Scientist: The target is a bacterial TusA-related sulfurtransferase: MDIKLVNRSKVKSSKKRTSKFKPLLEAIEKLKPGGQAVEVSYTNEKNINSMRTAVYQFGKQNDIKVKSRRDADNKKIYFFRDK

The starting antibody Fv, numbered sequentially along each chain, is: VH: EVQLVESGGGLVQPGGSLRLSCAASGFPFSKRNMNWVRQAPGKGLEWVGEIEREKSGYTTHYAESVKGRFTISRDDSKNSLYLQMNSLKTEDTAVYYCARLGPGYYPSSNSEPEKVPWGQGTTVTVSS VL: DIVMTQTPLSLSVTPGQPASISCKSSQSLDDDNNNFYLNWVLQKPGQSPQRLIYEASKRDSGVPDRFSGSGSGTDFTLKISRVEAEDVGVYYCMQDDEGYTFGQGTKLEIK

Computed backbone of the complex, before any changes:
Amino acid sequence: MDIKLVNRSKVKSSKKRTSKFKPLLEAIEKLKPGGQAVEVSYTNEKNINSMRTAVYQFGKQNDIKVKSRRDADNKKIYFFRDK
Amino acid sequence: EVQLVESGGGLVQPGGSLRLSCAASGFPFSKRNMNWVRQAPGKGLEWVGEIEREKSGYTTHYAESVKGRFTISRDDSKNSLYLQMNSLKTEDTAVYYCARLGPGYYPSSNSEPEKVPWGQGTTVTVSS
Amino acid sequence: DIVMTQTPLSLSVTPGQPASISCKSSQSLDDDNNNFYLNWVLQKPGQSPQRLIYEASKRDSGVPDRFSGSGSGTDFTLKISRVEAEDVGVYYCMQDDEGYTFGQGTKLEIK
Repeated sequence: MDIKLVNRSKVKSSKKRTSKFKPLLEAIEKLKPGGQAVEVSYTNEKNINSMRTAVYQFGKQNDIKVKSRRDADNKKIYFFRDK
Repeated sequence: EVQLVESGGGLVQPGGSLRLSCAASGFPFSKRNMNWVRQAPGKGLEWVGEIEREKSGYTTHYAESVKGRFTISRDDSKNSLYLQMNSLKTEDTAVYYCARLGPGYYPSSNSEPEKVPWGQGTTVTVSS
Repeated sequence: DIVMTQTPLSLSVTPGQPASISCKSSQSLDDDNNNFYLNWVLQKPGQSPQRLIYEASKRDSGVPDRFSGSGSGTDFTLKISRVEAEDVGVYYCMQDDEGYTFGQGTKLEIK
């Protein structure tokens, strides 16, 4: 399953926003420390902030120390776990 | 209401084995990573290892000083955490705590985390 | 491994006076999303450790506001604005960025 969440519907501060990111959060849950990263292509900088917030909140609620790094030149963001 | 209670400490000779238990209550144990931390007499705190929650596959991590000798396990049906200690050395003498390390559980967005629990500790003495 | 270094290792304070404890890490403990992977833990005499501060500056539930944490990068500070008798114990910083590492501890005593 390709977890590339490039397009984003209008996001509100609600659990519906969390539901829009469900495939991404499912991929985050499978991350291993020092393992593979989730790569997400984006087209809108506003989508990045909403996406990071959802991922970070999910990690806190599930004991997953997820981190992210943005590659703005290629419009990618990576989510991963360190050792 | 959140409570962690360690047991199983005692006196053991070098080369011996001992199994510690930690009974958890007051939080959704199967959804949380759990840790062992120890403190040698008169010394500071030392992380021993971690076992990850069920959905993360129960992956374990160990401090180098105990790797290969200690094994962390859990039984979520009993809300219990275990530390199997083999090939014990005198430098393993310590009070052993079970704990949830890091910020802890956030029940909702922007809420404060639950207080991260530590147990009362159980004493392991490795001596001839 | 991330090394955590505390100074001072021992501190003797008159009640009502401020106290300050420094913690340095061998690598940065913050990220570009304002996440801070630094905690402060207190162990009172005869008790189990308990967390005081998480995410460098956020007080845990029930912690008096005379305790404050600050810092970023590799340099972090715990301050007690007015030390009380109940504040005696050993204070540890702990990183939770990569695994877990404690500082050596700072013993706080009352003069």

All structures and outcomes here are computed predictions, not measurements.

Does the heavy p.Tyr106Glu variant, in CDR-H3, enhance binding?

Colleague: No, predicted binding is about the same. The tyrosine rests against target Lys60 and makes a backbone hydrogen bond to target Gln61, while glutamate only grazes Gln61. Neighbouring heavy Tyr105 now engages both residues, which may compensate.

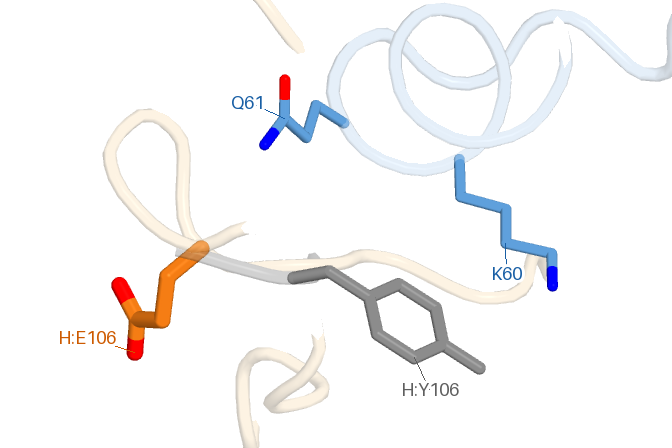
Heavy p.Tyr106Glu, with the old side chain gray, the new one orange, and target Lys60 and Gln61 blue. Dashes in these pictures mark polar contacts in a single prediction; the text counts only contacts that most of the models share.

Scientist: Say whether heavy p.Asn33His, in CDR-H1, raises binding.

Colleague: It doesn't; it lowers predicted binding sharply. Asparagine fits against target Asp63, hydrogen-bonding through both backbone and side chain. With histidine the antibody cannot be placed reliably, perhaps because the ring cannot reproduce that geometry.

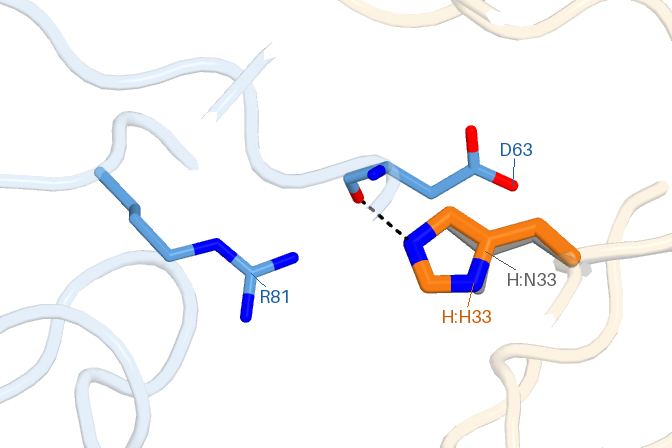
Heavy p.Asn33His with target Asp63 and Arg81.

Scientist: If heavy p.Tyr105Glu/light p.Asp96Trp were adopted, would it be worth keeping?

Colleague: Not especially; modelled binding barely changes. In CDR-H3, the tyrosine brushes target Lys60 and Gln61, and glutamate just Lys60. In CDR-L3, tryptophan retains aspartate's backbone hydrogen bond to target Lys65, a bond that needs no particular side chain.

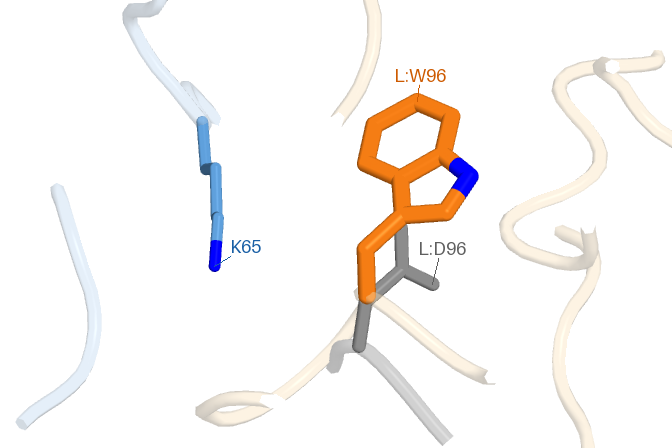
Light p.Asp96Trp with target Lys65.

Scientist: Does heavy p.Arg53Asn, in CDR-H2, enhance binding?

Colleague: No, it reduces predicted binding. Arginine forms a salt bridge with target Glu29 and lies along target Asn62, hydrogen-bonding to its backbone. Asparagine may be too short for this, though the variant's structure is uncertain.

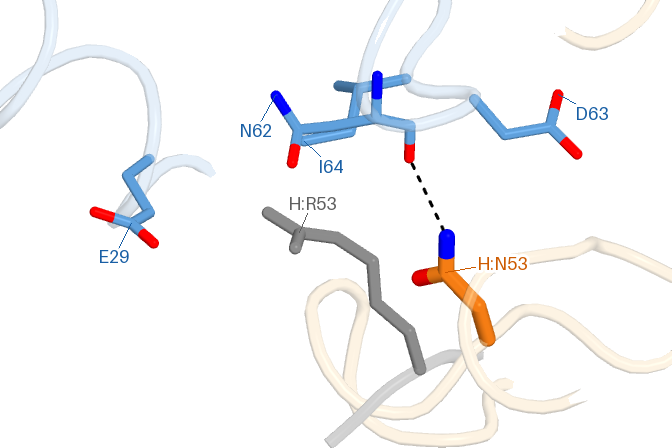
Heavy p.Arg53Asn with target Glu29, Asn62, Asp63 and Ile64.

Scientist: Say whether heavy p.Asn33Tyr raises binding.

Colleague: It doesn't; computed binding falls steeply, and no dependable complex emerges. As with histidine, a ring probably cannot replace the small amide's hydrogen bond to the backbone of target Asp63.

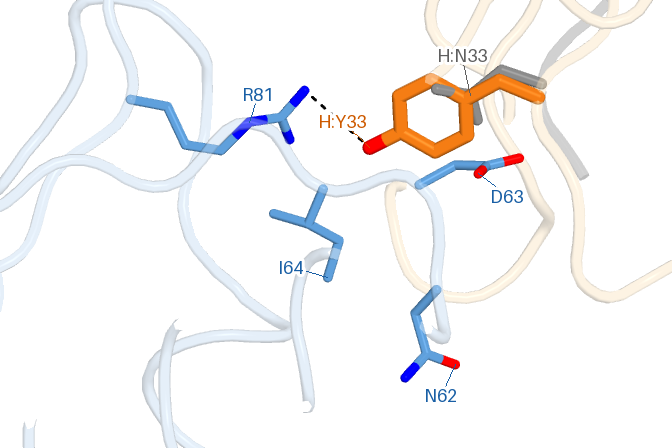
Heavy p.Asn33Tyr with target Asn62, Asp63, Ile64 and Arg81.

Scientist: Would heavy p.Tyr105Trp be worth keeping?

Colleague: Not especially; expected binding hardly moves. Tyrosine only skims target Lys60 and Gln61, so there seems little to lose. Tryptophan finds no consistent contact, while nearby heavy Pro103 settles against target Asp63.

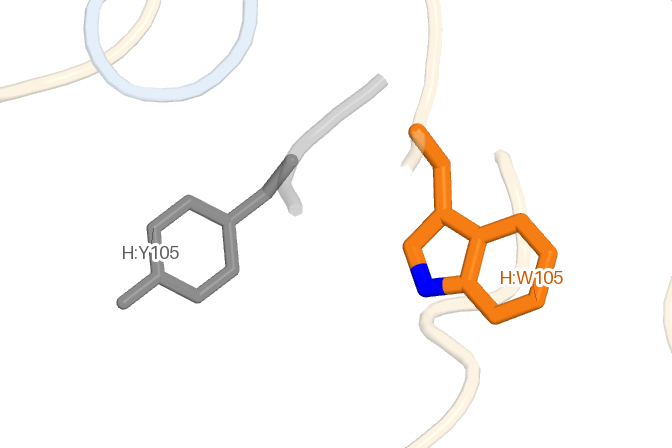
Heavy p.Tyr105Trp, with the old binder laid onto the new pose and no target residue close enough to draw.

Scientist: Does heavy p.Arg53Leu/light p.Gly99Glu enhance binding?

Colleague: No, it reduces predicted binding and leaves the arrangement unclear. Leucine cannot make arginine's polar contacts with target Glu29 and Asn62. Glutamate adds bulk and charge where the CDR-L3 glycine just reaches target Lys65 and Lys83. Either swap could be responsible.

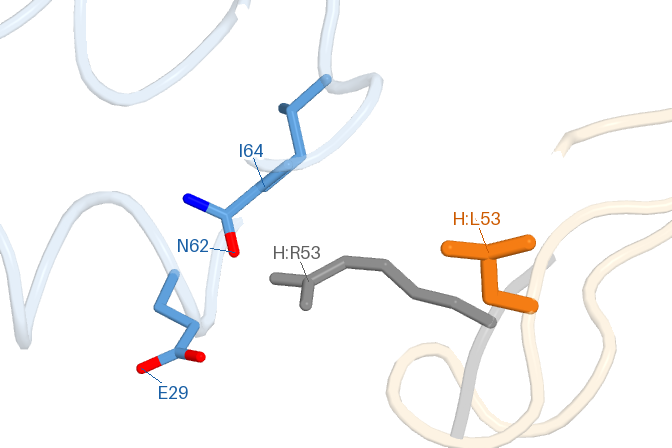
Heavy p.Arg53Leu with target Glu29, Asn62 and Ile64.

Scientist: Say whether heavy p.Asn33Asp/light p.Asp32Asn raises binding.

Colleague: It doesn't; modelled binding is far lower, with no trustworthy structure. The heavy swap would replace a hydrogen-bond donor with a negative charge beside target Asp63. The light swap removes the charge behind a CDR-L1 salt bridge to target Arg52. Both could hurt.

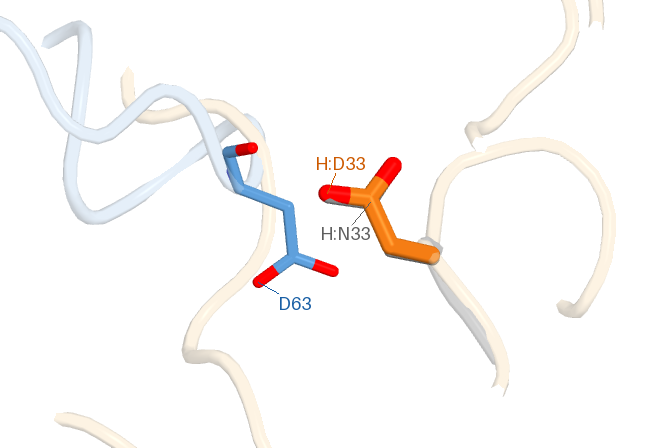
Heavy p.Asn33Asp laid onto the earlier design's pose, with target Asp63.

Scientist: If heavy p.Gly102Ala were adopted in CDR-H3, would it be worth keeping?

Colleague: Yes, predicted binding improves, and this becomes the current lead. Glycine has no stable contact, whereas alanine sits against target Asp63. Heavy Tyr105 also takes over from heavy Tyr106 against target Lys60. The added methyl may fill a small gap or steady the loop.

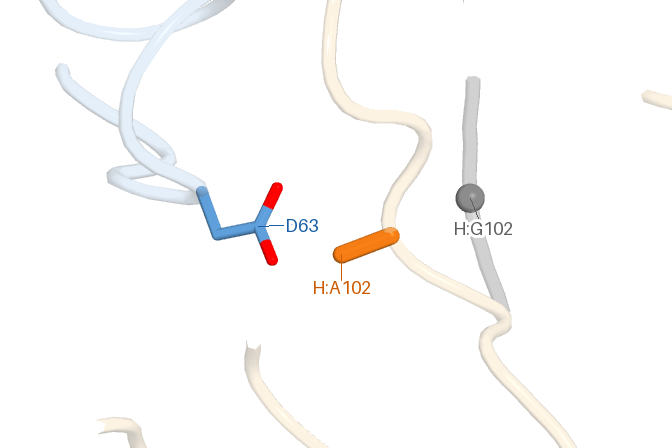
Heavy p.Gly102Ala with target Asp63.

Scientist: Does heavy p.Arg53Lys enhance binding over that lead?

Colleague: No, computed binding is essentially unaltered. Lysine keeps the packing and hydrogen bond with target Asn62 but lacks the salt bridge to target Glu29. Given the asparagine result, reaching Asn62 with a long donor seems to matter more than that bridge.

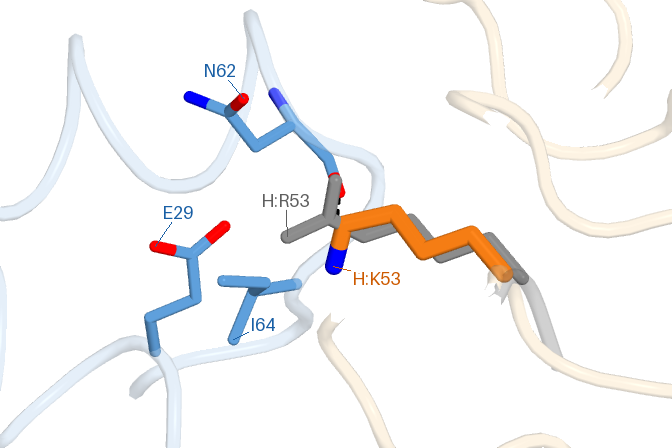
Heavy p.Arg53Lys with target Glu29, Asn62 and Ile64.

Scientist: Say whether heavy p.Gly104Glu, in CDR-H3, raises binding.

Colleague: It doesn't; it greatly lowers predicted binding. Glycine lightly touches target Lys60 and Asp63. The variant has no reliable placement, but glutamate might crowd the site, repel Asp63 or distort the loop.

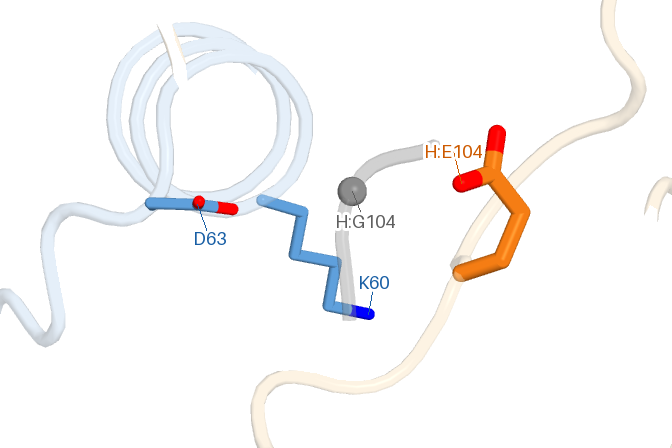
Heavy p.Gly104Glu laid onto the earlier design's pose, with target Lys60 and Asp63.

Scientist: Would heavy p.Asn33Ser/p.Pro107Gly be worth keeping?

Colleague: No, expected binding declines severely, and the complex is uncertain. Serine may fall short of asparagine's contacts with target Asp63. Replacing the proline, which grazes target Gln61, may loosen CDR-H3. The two effects cannot be separated.

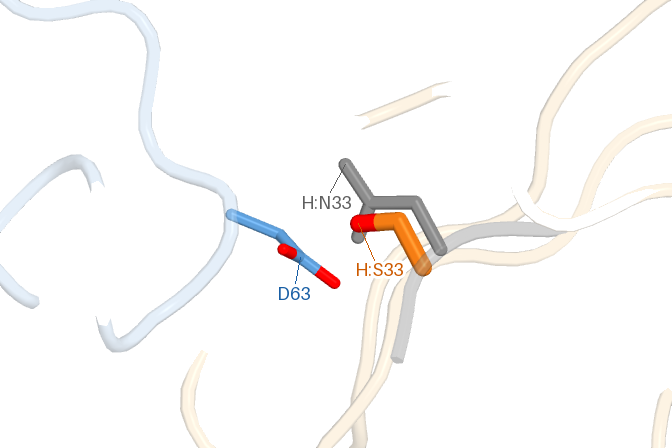
Heavy p.Asn33Ser with target Asp63.

Scientist: Does heavy p.Ala102Arg/p.Pro107Thr enhance binding?

Colleague: No, it strongly reduces modelled binding. Where alanine meets target Asp63, arginine instead presses against target Lys65, bringing positive charges together. Target Asp63 switches its salt bridge from heavy Arg32 to heavy Arg100. Threonine, like proline, only brushes target Gln61, so arginine is the likelier cause, though no variant isolates it.

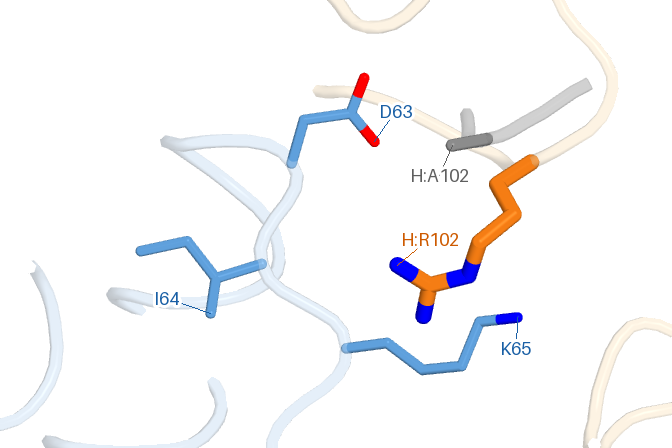
Heavy p.Ala102Arg with target Asp63, Ile64 and Lys65.

Scientist: Say whether heavy p.Arg32Ile/light p.Tyr100Trp raises binding.

Colleague: It doesn't; predicted binding drops sharply. In the current lead, this CDR-H1 arginine hydrogen-bonds to the backbone of target Gln61 and forms a salt bridge with target Asp63. Isoleucine can do neither. Tryptophan enlarges a CDR-L3 residue that scarcely meets target Lys65. The new geometry is unresolved, and either swap may contribute.

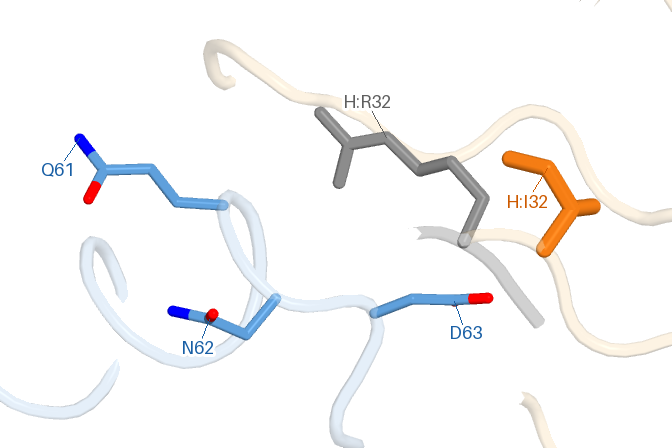
Heavy p.Arg32Ile with target Gln61, Asn62 and Asp63.

Scientist: If heavy p.Ala102Pro were adopted, would it be worth keeping?

Colleague: No, computed binding declines greatly. Proline loses alanine's contact with target Asp63, and the antibody shifts. Despite new packing elsewhere, heavy Arg32 loses its hydrogen bond to target Gln61, and light Glu55 its salt bridge to target Lys60. Proline's constrained backbone probably reshapes the loop.

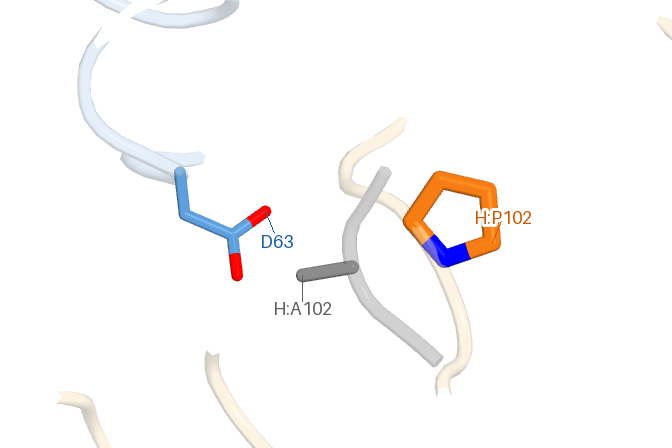
Heavy p.Ala102Pro with target Asp63.

Scientist: Does heavy p.Glu52Gln, in CDR-H2, enhance binding?

Colleague: No, predicted binding is far weaker. Glutamate forms a salt bridge with target Arg81, whereas glutamine, similar in size but neutral, merely grazes target Pro33 and Arg81. That points to the charge. Heavy Lys55 also replaces heavy Arg53 as the partner of target Glu29.

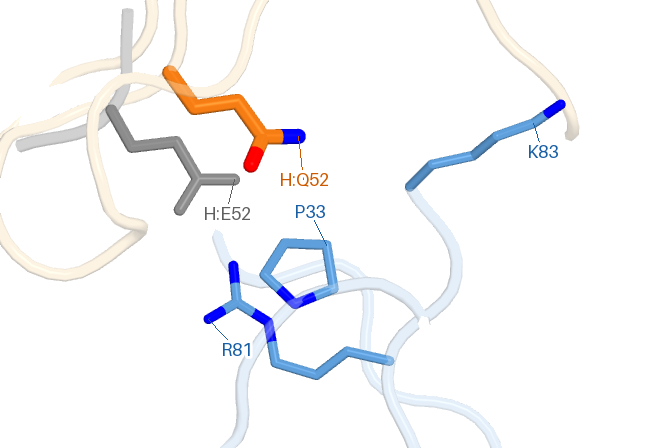
Heavy p.Glu52Gln with target Pro33, Arg81 and Lys83.

Scientist: Say whether heavy p.Pro113Val/light p.Asn33Ala raises binding.

Colleague: It does in the prediction, and both swaps join the current lead. In CDR-L1, alanine gives up asparagine's hydrogen bonds to target Arg52, Tyr56 and Ser68 but stays against Tyr56. Light Asn35 gains a hydrogen bond to target Lys60. In CDR-H3, neither proline nor valine steadily touches the target. The contacts don't clearly explain the gain, and neither swap can be credited alone.

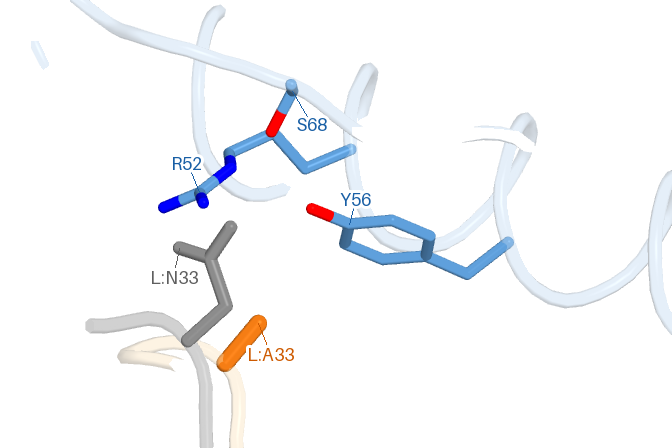
Light p.Asn33Ala with target Arg52, Tyr56 and Ser68.

Scientist: Would heavy p.Tyr106Lys be worth keeping?

Colleague: Yes, modelled binding improves, so it enters the current lead. By now the tyrosine has no lasting target contact. Lysine only brushes target Gln61, but heavy Asn110 comes to rest against target Gln57, suggesting an indirect effect through CDR-H3.

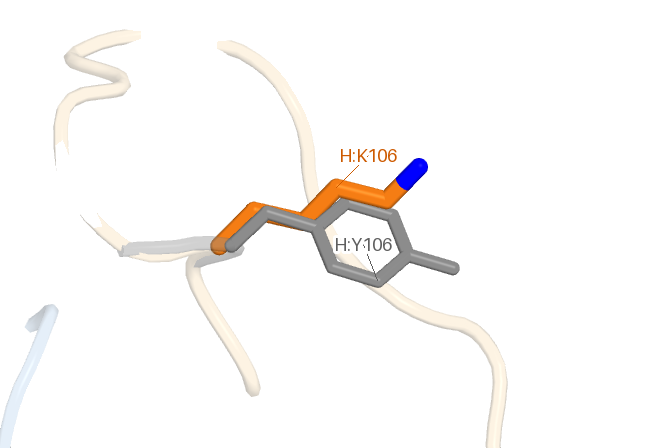
Heavy p.Tyr106Lys, with no target residue close enough to draw.

Scientist: Which variant ranks best overall?

Colleague: The one carrying heavy p.Gly102Ala/p.Tyr106Lys/p.Pro113Val and light p.Asn33Ala. It is predicted to bind far better than the start, and its interface is modelled with confidence: VH: EVQLVESGGGLVQPGGSLRLSCAASGFPFSKRNMNWVRQAPGKGLEWVGEIEREKSGYTTHYAESVKGRFTISRDDSKNSLYLQMNSLKTEDTAVYYCARLAPGYKPSSNSEVEKVPWGQGTTVTVSS VL: DIVMTQTPLSLSVTPGQPASISCKSSQSLDDDANNFYLNWVLQKPGQSPQRLIYEASKRDSGVPDRFSGSGSGTDFTLKISRVEAEDVGVYYCMQDDEGYTFGQGTKLEIK

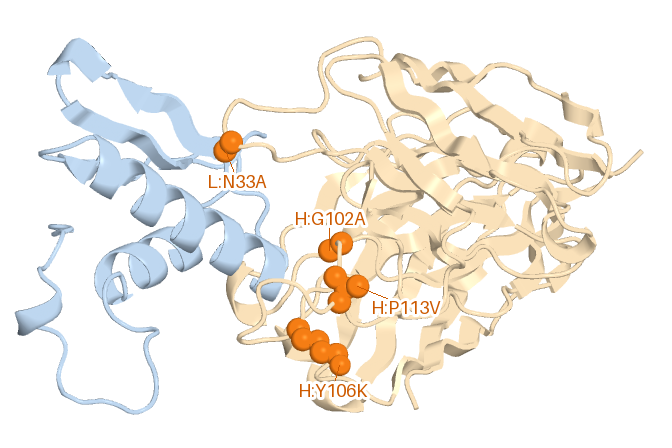
The whole final complex, with the target pale blue, the binder pale orange and side chains that differ from the start as orange spheres.

Scientist: What does this target want from a binder?

Colleague: The predictions favor a close polar fit along target Lys60 to Lys65, centred on Asp63. They favor asparagine at heavy 33 for hydrogen bonding there, a negative charge at heavy 52 facing target Arg81, and a long, positive donor, arginine or lysine, at heavy 53 reaching target Asn62. Small residues suit heavy 102 and 104, with alanine and glycine respectively the best of those tried.

Heavy Arg32 and light Asp32 also look worth preserving, though each changes only alongside another swap. Light Asp32, Glu55 and Asp97 supply negative partners for target Arg52, Lys60 and Lys67. Lysine is favored at heavy 106, as is light Ala33 together with heavy Val113, while heavy 105 and light 96 appear tolerant.

The predictions argue against rings at heavy 33, neutralizing heavy 52, shortening heavy 53 to asparagine, glutamate at heavy 104, and proline or probably arginine at heavy 102.